The target was ribosomal RNA large subunit methyltransferase E from Gammaproteobacteria: MARSRTPSPDVARRSAGKSSPTSKTSKGWLKEHFDDQYVQRSWQEGYRSRASYKLLELDDKDRLLTPGMTVIDLGAAPGGWSQVAAEKVGSEGVVIASDILEMDALAGVDFIQGDFTEESVLEEILSTLGERPVDLVMSDMAPNMSGMAAIDQPQAMYLVELALDLAGQTLRPGGTFLAKVFQGEGFDDYLKALRGAFTRVVTRKPSASRARSREVYLLAQGFRG

The starting design was a 63-residue minibinder: MKPLDELRISFMPPLDRDLDRAVEAAEASGGDEELVERARRLRRQFDLSKRSFARRRARRERQ

This is the structural model for those sequences.
């Protein structure tokens, strides 16, 4: 559709603009209002995305981020998790972030743009880290969903396998790994692998995650080395 | 043998199988060449990742 004119607000399709026939049910209205709150909070509080609230919630519950930590953030753009991490770890901490997408610079964050599936990007992350032990590796990576689960699910599992590989090379003993994982084929085997490498593994579903999404966050603590 | 290496190795065969199925599904999708190339690239990237892991593990065991 040409953009020389604002597309009509899908009057037949959405029908909510002129009157509120069925969209004014108390359930529908409350859900729409709730989702707007997260968008408004991100603007009012200066966060780059609603993903920041997922990490804030996880940190409040699990105490993931403390001053002085060294943190790797995979799938970082537009920077919602990196922003939270940089604020929490402070000037004595280190945040290394990576994404295939560009993101605006953040104070306290070293950003490496690239496709994490390429070995050269992994090598650049390791080079930037130097010999510094890592306290937390976190990954919010997901594929561009094709809509075909036979492709999307293995691609998602490959991304988290790469994240675990990096965690195995970088985490200090006792360190933490946090990753977005999609429930489905390969999930149970991945969870078993995490339990073998970490002393404690729990599944988290943040309030800011969409209820219909199969995404969960696996929190693995106490890296065995 | 390091327990972490053993556990990670046990994850690779199920993923290897699923990636073969992904290529098959993409090829069966009726000629969507973008999906086919995407699935084949993913297959190749995983194969390279397996070789890289094996080399690093072998190097560690010599130390």
């Amino acid at each position: 559709m040409a953009r020389s004119r604002t597309p009509s607000p899908d009057v037949a399709r959405r029908s909510a603009g002129k009157s509120s026939p069925t969209s004014k049910t108390s359930k529908g209205w409350l859900k729409e209002h709730f989702d707007d709150q997260y968008v408004q909070r991100s603007w009012q509080e200066g966060y780059r995305s609603r993903a920041s609230y997922k990490l804030l919630e996880l940190d409040d519950k699990d105490r993931l981020l403390t001053p002085g930590m060294t943190v790797i953030d995979l799938g970082a753009a537009p920077g919602g998790w990196s922003q939270v991490a940089a604020e929490k770890v402070g000037s004595e901490g280190v945040v290394i972030a990576s994404d295939i997408l560009e993101m605006d610079a953040l104070a306290g964050v070293d950003f490496i743009q690239g496709d994490f599936t390429e070995e050269s990007v992994l090598e650049e992350i390791l080079s930037t880290l130097g010999e510094r032990p890592v306290d937390l590796v976190m990954s919010d990576m997901a594929p561009n969903m094709s809509g075909m689960a036979a492709i999307d699910q293995p691609q998602a599992m490959y991304l988290v396998e790469l994240a675990l590989d990096l965690a195995g090379q970088t985490l200090r003993p006792g360190g933490t790994f946090l990753a977005k994982v999609f429930q489905g084929e390969g999930f149970d085997d991945y969870l078993k692998a995490l339990r073998g490498a970490f002393t404690r593994v729990v599944t988290r579903k943040p309030s800011a995650s969409r209820a219909r999404s199969r995404e969960v966050y696996l929190l693995a603590q106490g890296f065995r080395g | 043998m390091k327990p972490l290496d053993e556990l990670r190795i046990s994850f690779m065969p199920p993923l290897d199988r699923d990636l073969d199925r992904a290529v098959e599904a993409a090829e069966a999708s009726g000629g969507d060449e973008e999906l086919v190339e995407r699935a084949r690239r993913l297959r190749r990237q995983f194969d390279l990742s397996k070789r890289s892991f094996a080399r690093r593990r072998a190097r560690r065991e010599r130390q």

The binder's two helices lay across a mostly helical site, with the target's I151, P154, M157 and Y158 offering nonpolar surface and D152, E161, D165 and E185 supplying negative charge. Below, residues numbered above 100 are the target's and the rest are the binder's. Every structure and outcome here was computed, not measured. Each trial was compared with the best design so far, the template.

## Trial 1

With R to Q at position 8 and D to S at position 18, engagement with the target likely intensified. Q8 gave up salt bridges to the target's E161 and D165. S18 kept its packing on P154 while removing a negative charge near E185, which paired with binder R21. Relieved repulsion may have helped, though neither mutation was isolated. Both entered the template.

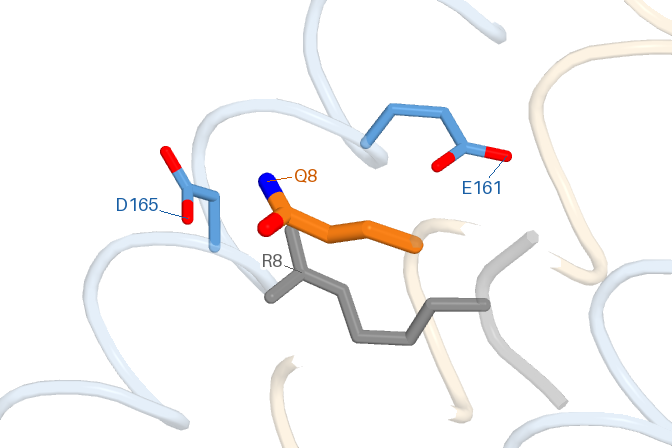
R8Q near target E161 and D165, with the old side chain gray, the new one orange and target residues blue. Here and below, any dashes link polar atoms that lie close in one sampled model; the text goes by what most predictions agree on, which may be fewer bonds.

## Trial 2

For L to F at position 19, the predicted call was that binding went down. The ring kept P154 and reached Y158, but binder L42 lost Y158, so one contact may merely have displaced another. The template kept L19.

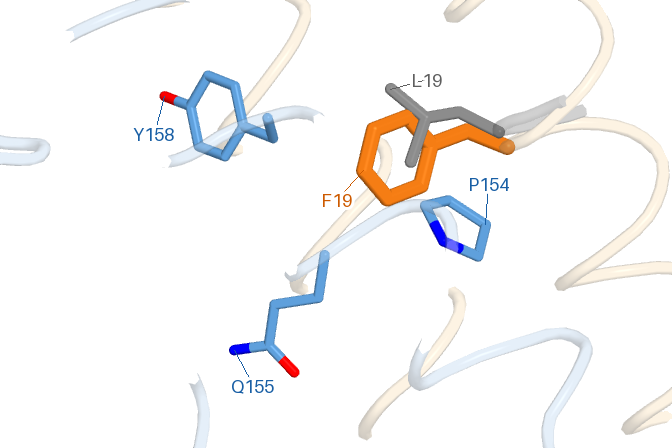
L19F with target P154, Q155 and Y158.

## Trial 3

With A to I at position 22 and S to M at position 49, affinity probably sank far below the template's. A22 had rested on I151 and S49 had hydrogen-bonded to Y158. The bulkier pair could not be placed reliably on the target, leaving the cause uncertain.

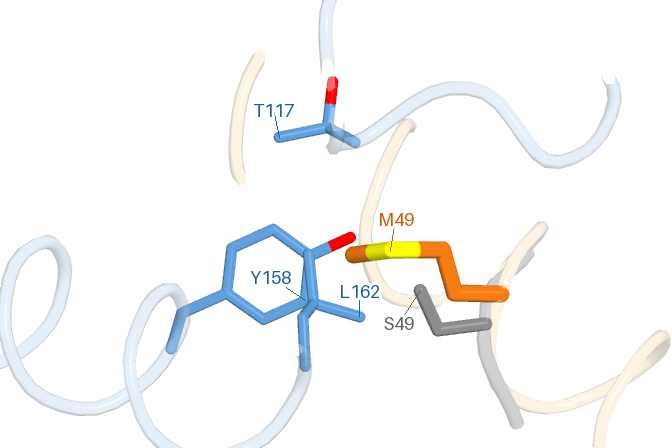
S49M laid onto the earlier pose, with target T117, Y158 and L162.

## Trial 4

Following L to D at position 35, the binder was predicted to hold much less tightly. D35 kept I151 but lost M148, and binder R38 lost its salt bridge to D152. Charge beside a nonpolar patch may have been costly in this template.

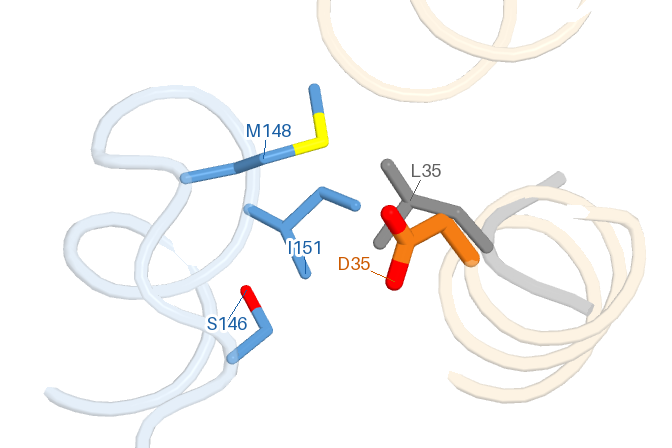
L35D with target S146, M148 and I151.

## Trial 5

The combined effect of Q to F at position 45, F to Y at position 46 and S to T at position 52 was computed to be strongly unfavorable. Q45 had hydrogen-bonded to T117, F46 had packed on Y158, and S52 had hydrogen-bonded to E119. No trustworthy binding arrangement emerged, so blame could not be assigned.

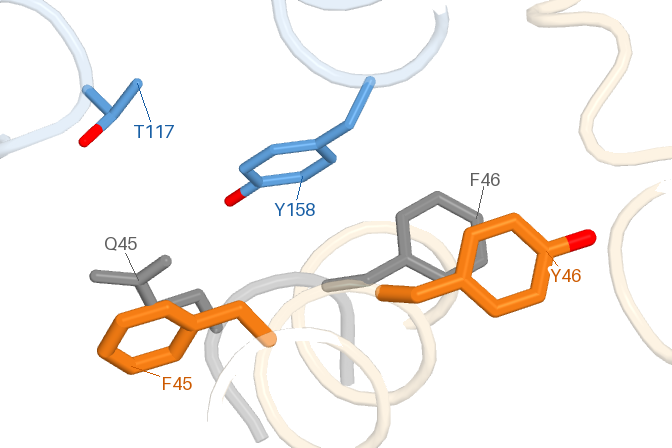
Q45F and F46Y with target T117 and Y158.

## Trial 6

Within the binder, P to W at position 14 and L to F at position 19 increased predicted affinity. Proline had only grazed D189, whereas tryptophan covered M157, E185 and G186. F19 lay against P154, Q155 and Y158. Since F19 alone had hurt this same template, the gain presumably depended on position 14, through new packing or removal of a helix-straining proline. Both were kept.

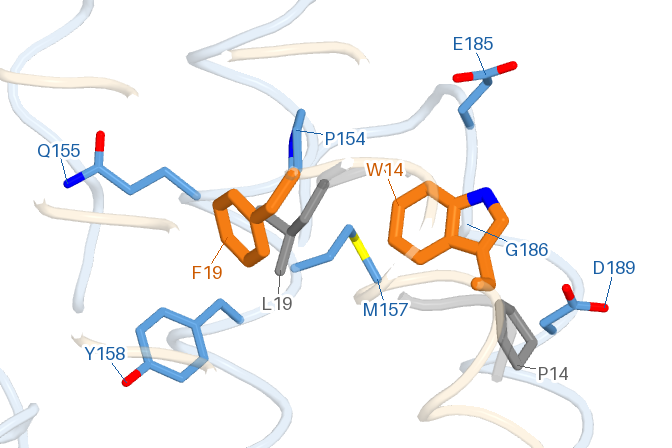
P14W and L19F with target P154, M157, Y158 and E185.

## Trial 7

With M to R at position 12, P to D at position 13 and Q to S at position 45, engagement likely strengthened. R12 added a salt bridge to E161, suiting that acidic surface. S45 added a hydrogen bond and packing to Y158, while position 13 still had no lasting target contact. Their shares were not separable, and all three were carried forward.

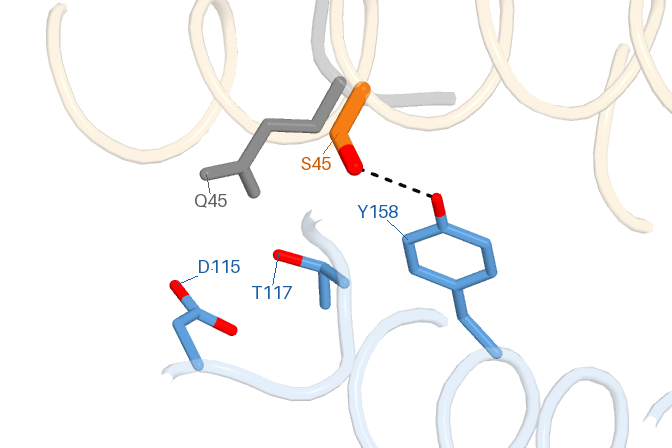
Q45S with target D115, T117 and Y158.

## Trial 8

For L to D at position 35 on the newer template, predicted binding was roughly flat. The M148 contact and the R38 salt bridge to D152 disappeared again, so these losses did not explain the difference from trial 4. Stronger contacts elsewhere may have compensated. L35 stayed.

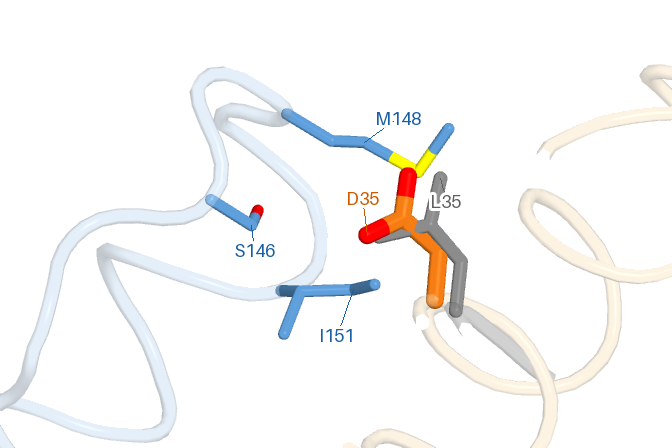
L35D with target S146, M148 and I151.

## Trial 9

With F to Y at position 11 and A to I at position 22, affinity probably fell far below the template's. The binder shifted: Y11 hydrogen-bonded to the M157 backbone but lost D189 and Y190, while I22 spread from I151 onto P154. Either enlargement could have disturbed the fit.

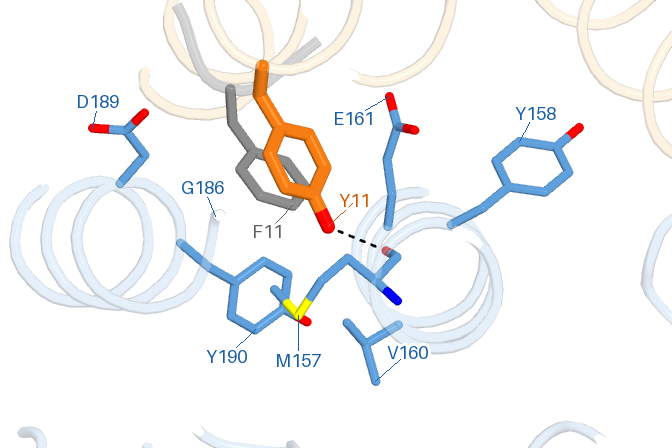
F11Y with target M157, E161, D189 and Y190.

## Trial 10

Following W to F at position 14, L to K at position 15 and F to Y at position 46, the binder was expected to bind far more weakly. F14 and K15 both lost M157, while Y46 still packed on Y158. K15 hydrogen-bonded to the P154 backbone, but charge in place of a central leucine was a plausible, unproven culprit.

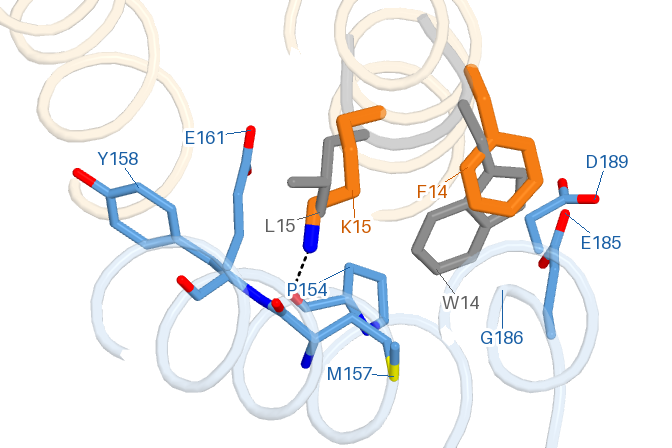
L15K and W14F with target P154, M157 and Y158.

## Trial 11

The modelled effect of Q to N at position 8 and F to A at position 19 was about null. N8 preserved the hydrogen bond to E161. A19 lost the ring's contacts, but binder L42 reached P154 and R12 paired with D165, perhaps compensating. The template was unchanged.

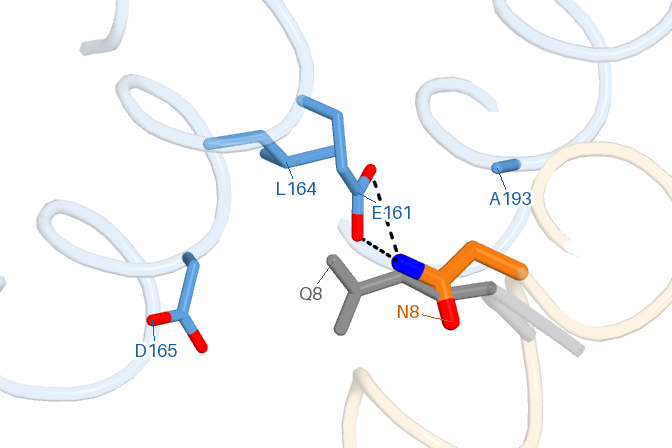
Q8N with target E161, L164 and D165.

## Trial 12

Changing F to I at position 11 and S to N at position 45 decreased predicted affinity. I11 kept E161 and Y190 but lost M157, G186 and D189, suggesting that a branched chain filled this space less well than a ring. N45 lost serine's hydrogen bonding to Y158, which could also have mattered.

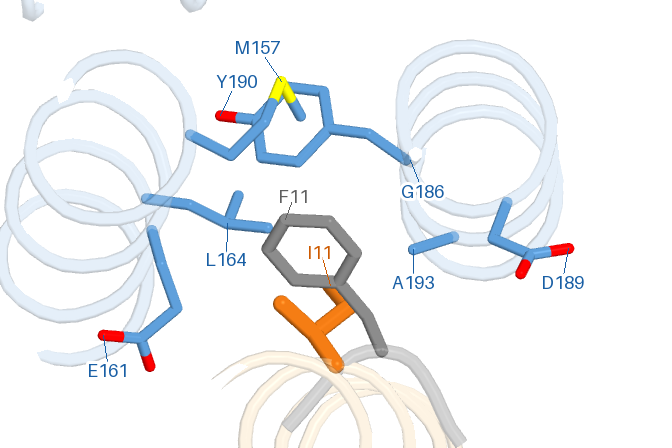
F11I with target M157, E161, G186, D189 and Y190.

## Trial 13

With S to R at position 29 and A to V at position 39, engagement likely faded. R29 reached M148 and the S146 backbone, but V39 only brushed I151, where alanine had packed. Binder R38 also lost its hydrogen bond to the N144 backbone, so the peripheral gain may have cost better contacts.

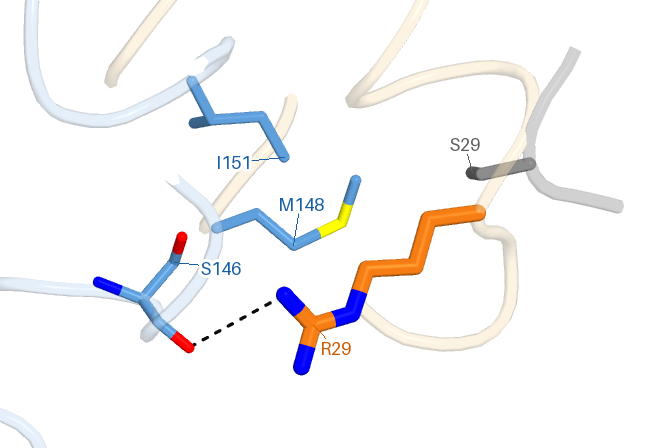
S29R with target S146, M148 and I151.

## Trial 14

For A to G at position 26, R to M at position 38 and F to M at position 46, predicted binding was sharply down. G26 lost a marginal contact and M46 stayed on Y158. M38 packed on I151 but could not reproduce arginine's bonds to N144, D152 and Q155. That loss was the leading suspect, though glycine can also weaken a helix.

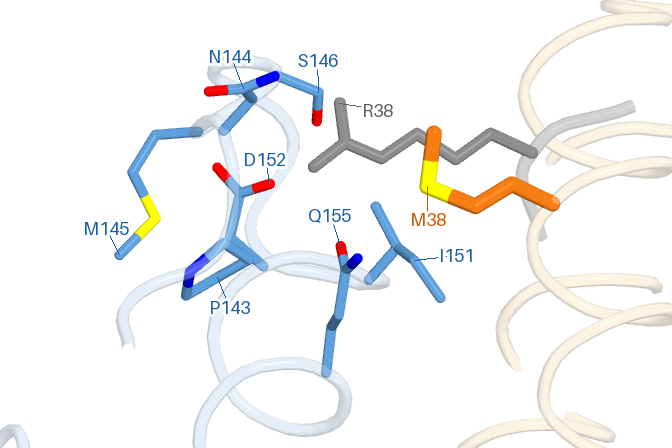
R38M with target N144, I151, D152 and Q155.

## Trial 15

With W to M at position 14, F to M at position 19 and A to M at position 25, affinity probably stayed about level. M14 retained only G186, M19 kept P154 and Y158, and M25 packed on A150. Binder L42 gained P154 and Y158, possibly offsetting the lost rings. None was adopted.

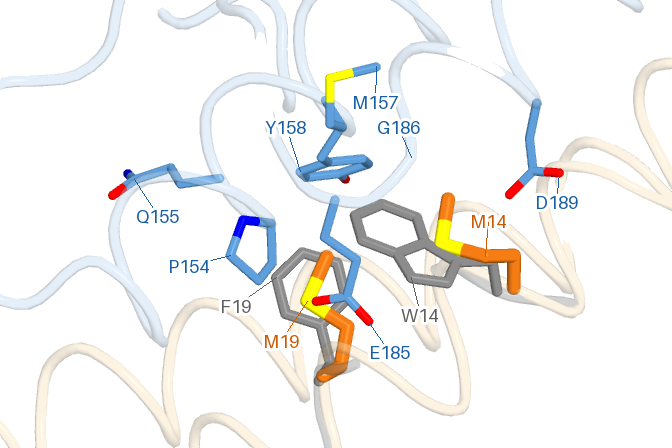
W14M and F19M with target P154, M157, Y158 and G186.

## Trial 16

Following W to T at position 14, the binder was predicted to bind about as tightly as the template. Threonine traded the broad packing for a hydrogen bond to D189. Bulk thus seemed optional here, and part of trial 6's gain may have come from simply replacing proline. W14 remained.

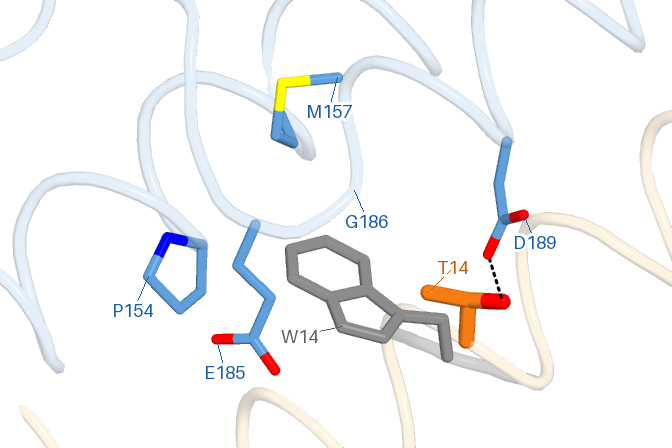
W14T with target M157, E185, G186 and D189.

## Trial 17

The computed effect of F to H at position 11 was favorable. Histidine kept the packing on M157, E161, G186, D189 and Y190 and added a hydrogen bond to E161. Binder S10 also bonded to D189, and R12 to D165. A compact polar ring apparently suited this acid-lined spot, and H11 joined the template.

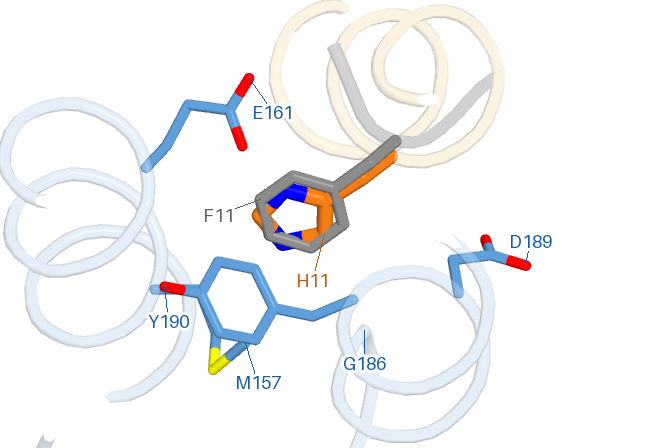
F11H with target M157, E161, G186, D189 and Y190.

## Trial 18

Changing A to W at position 22 greatly decreased predicted affinity. Tryptophan reached from I151 to Q155, while binder R38 lost its bonds to N144 and D152. The large ring probably crowded that polar network, consistent with the poor results for both variants carrying I22.

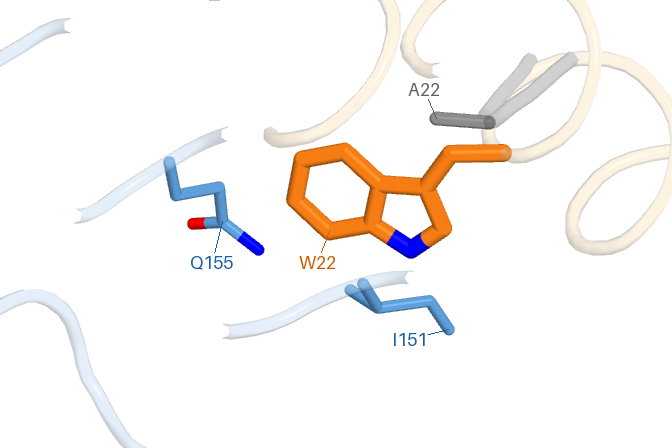
A22W with target I151 and Q155, the old binder laid onto the new pose.

## What this target wanted

The best design came from trial 17, with a confidently modelled interface and far better predicted binding than the start: MKPLDELQISHRDWLDRSFDRAVEAAEASGGDEELVERARRLRRSFDLSKRSFARRRARRERQ

It carried Q8, H11, R12, D13, W14, S18, F19 and S45.

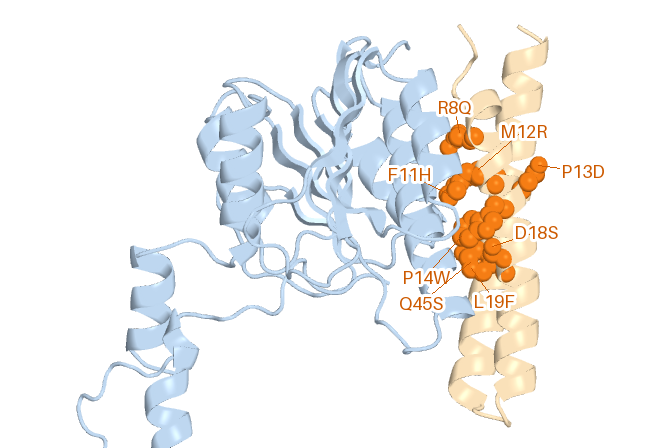
The final complex, target pale blue and binder pale orange, with side chains that differ from the start as orange spheres.

The predictions favored a nonpolar center with polar partners around it. Binder L15 and F46 covered the target's ridge of P154, M157 and Y158, with a small serine at position 45 bonding to Y158. Histidine suited position 11, while Q8 and R12 met E161 and D165. On the other side, R38 tied together N144, D152 and Q155, with small alanines at positions 22 and 39 against I151. Positions 14 and 19 accepted varied side chains, and tolerance at position 35 depended on the template.

The clearest thing to avoid was bulk at position 22. On less direct evidence, the predictions also argued against proline at 14, charge at 15, an acid at 18 near E185, and losing the arginine at 38.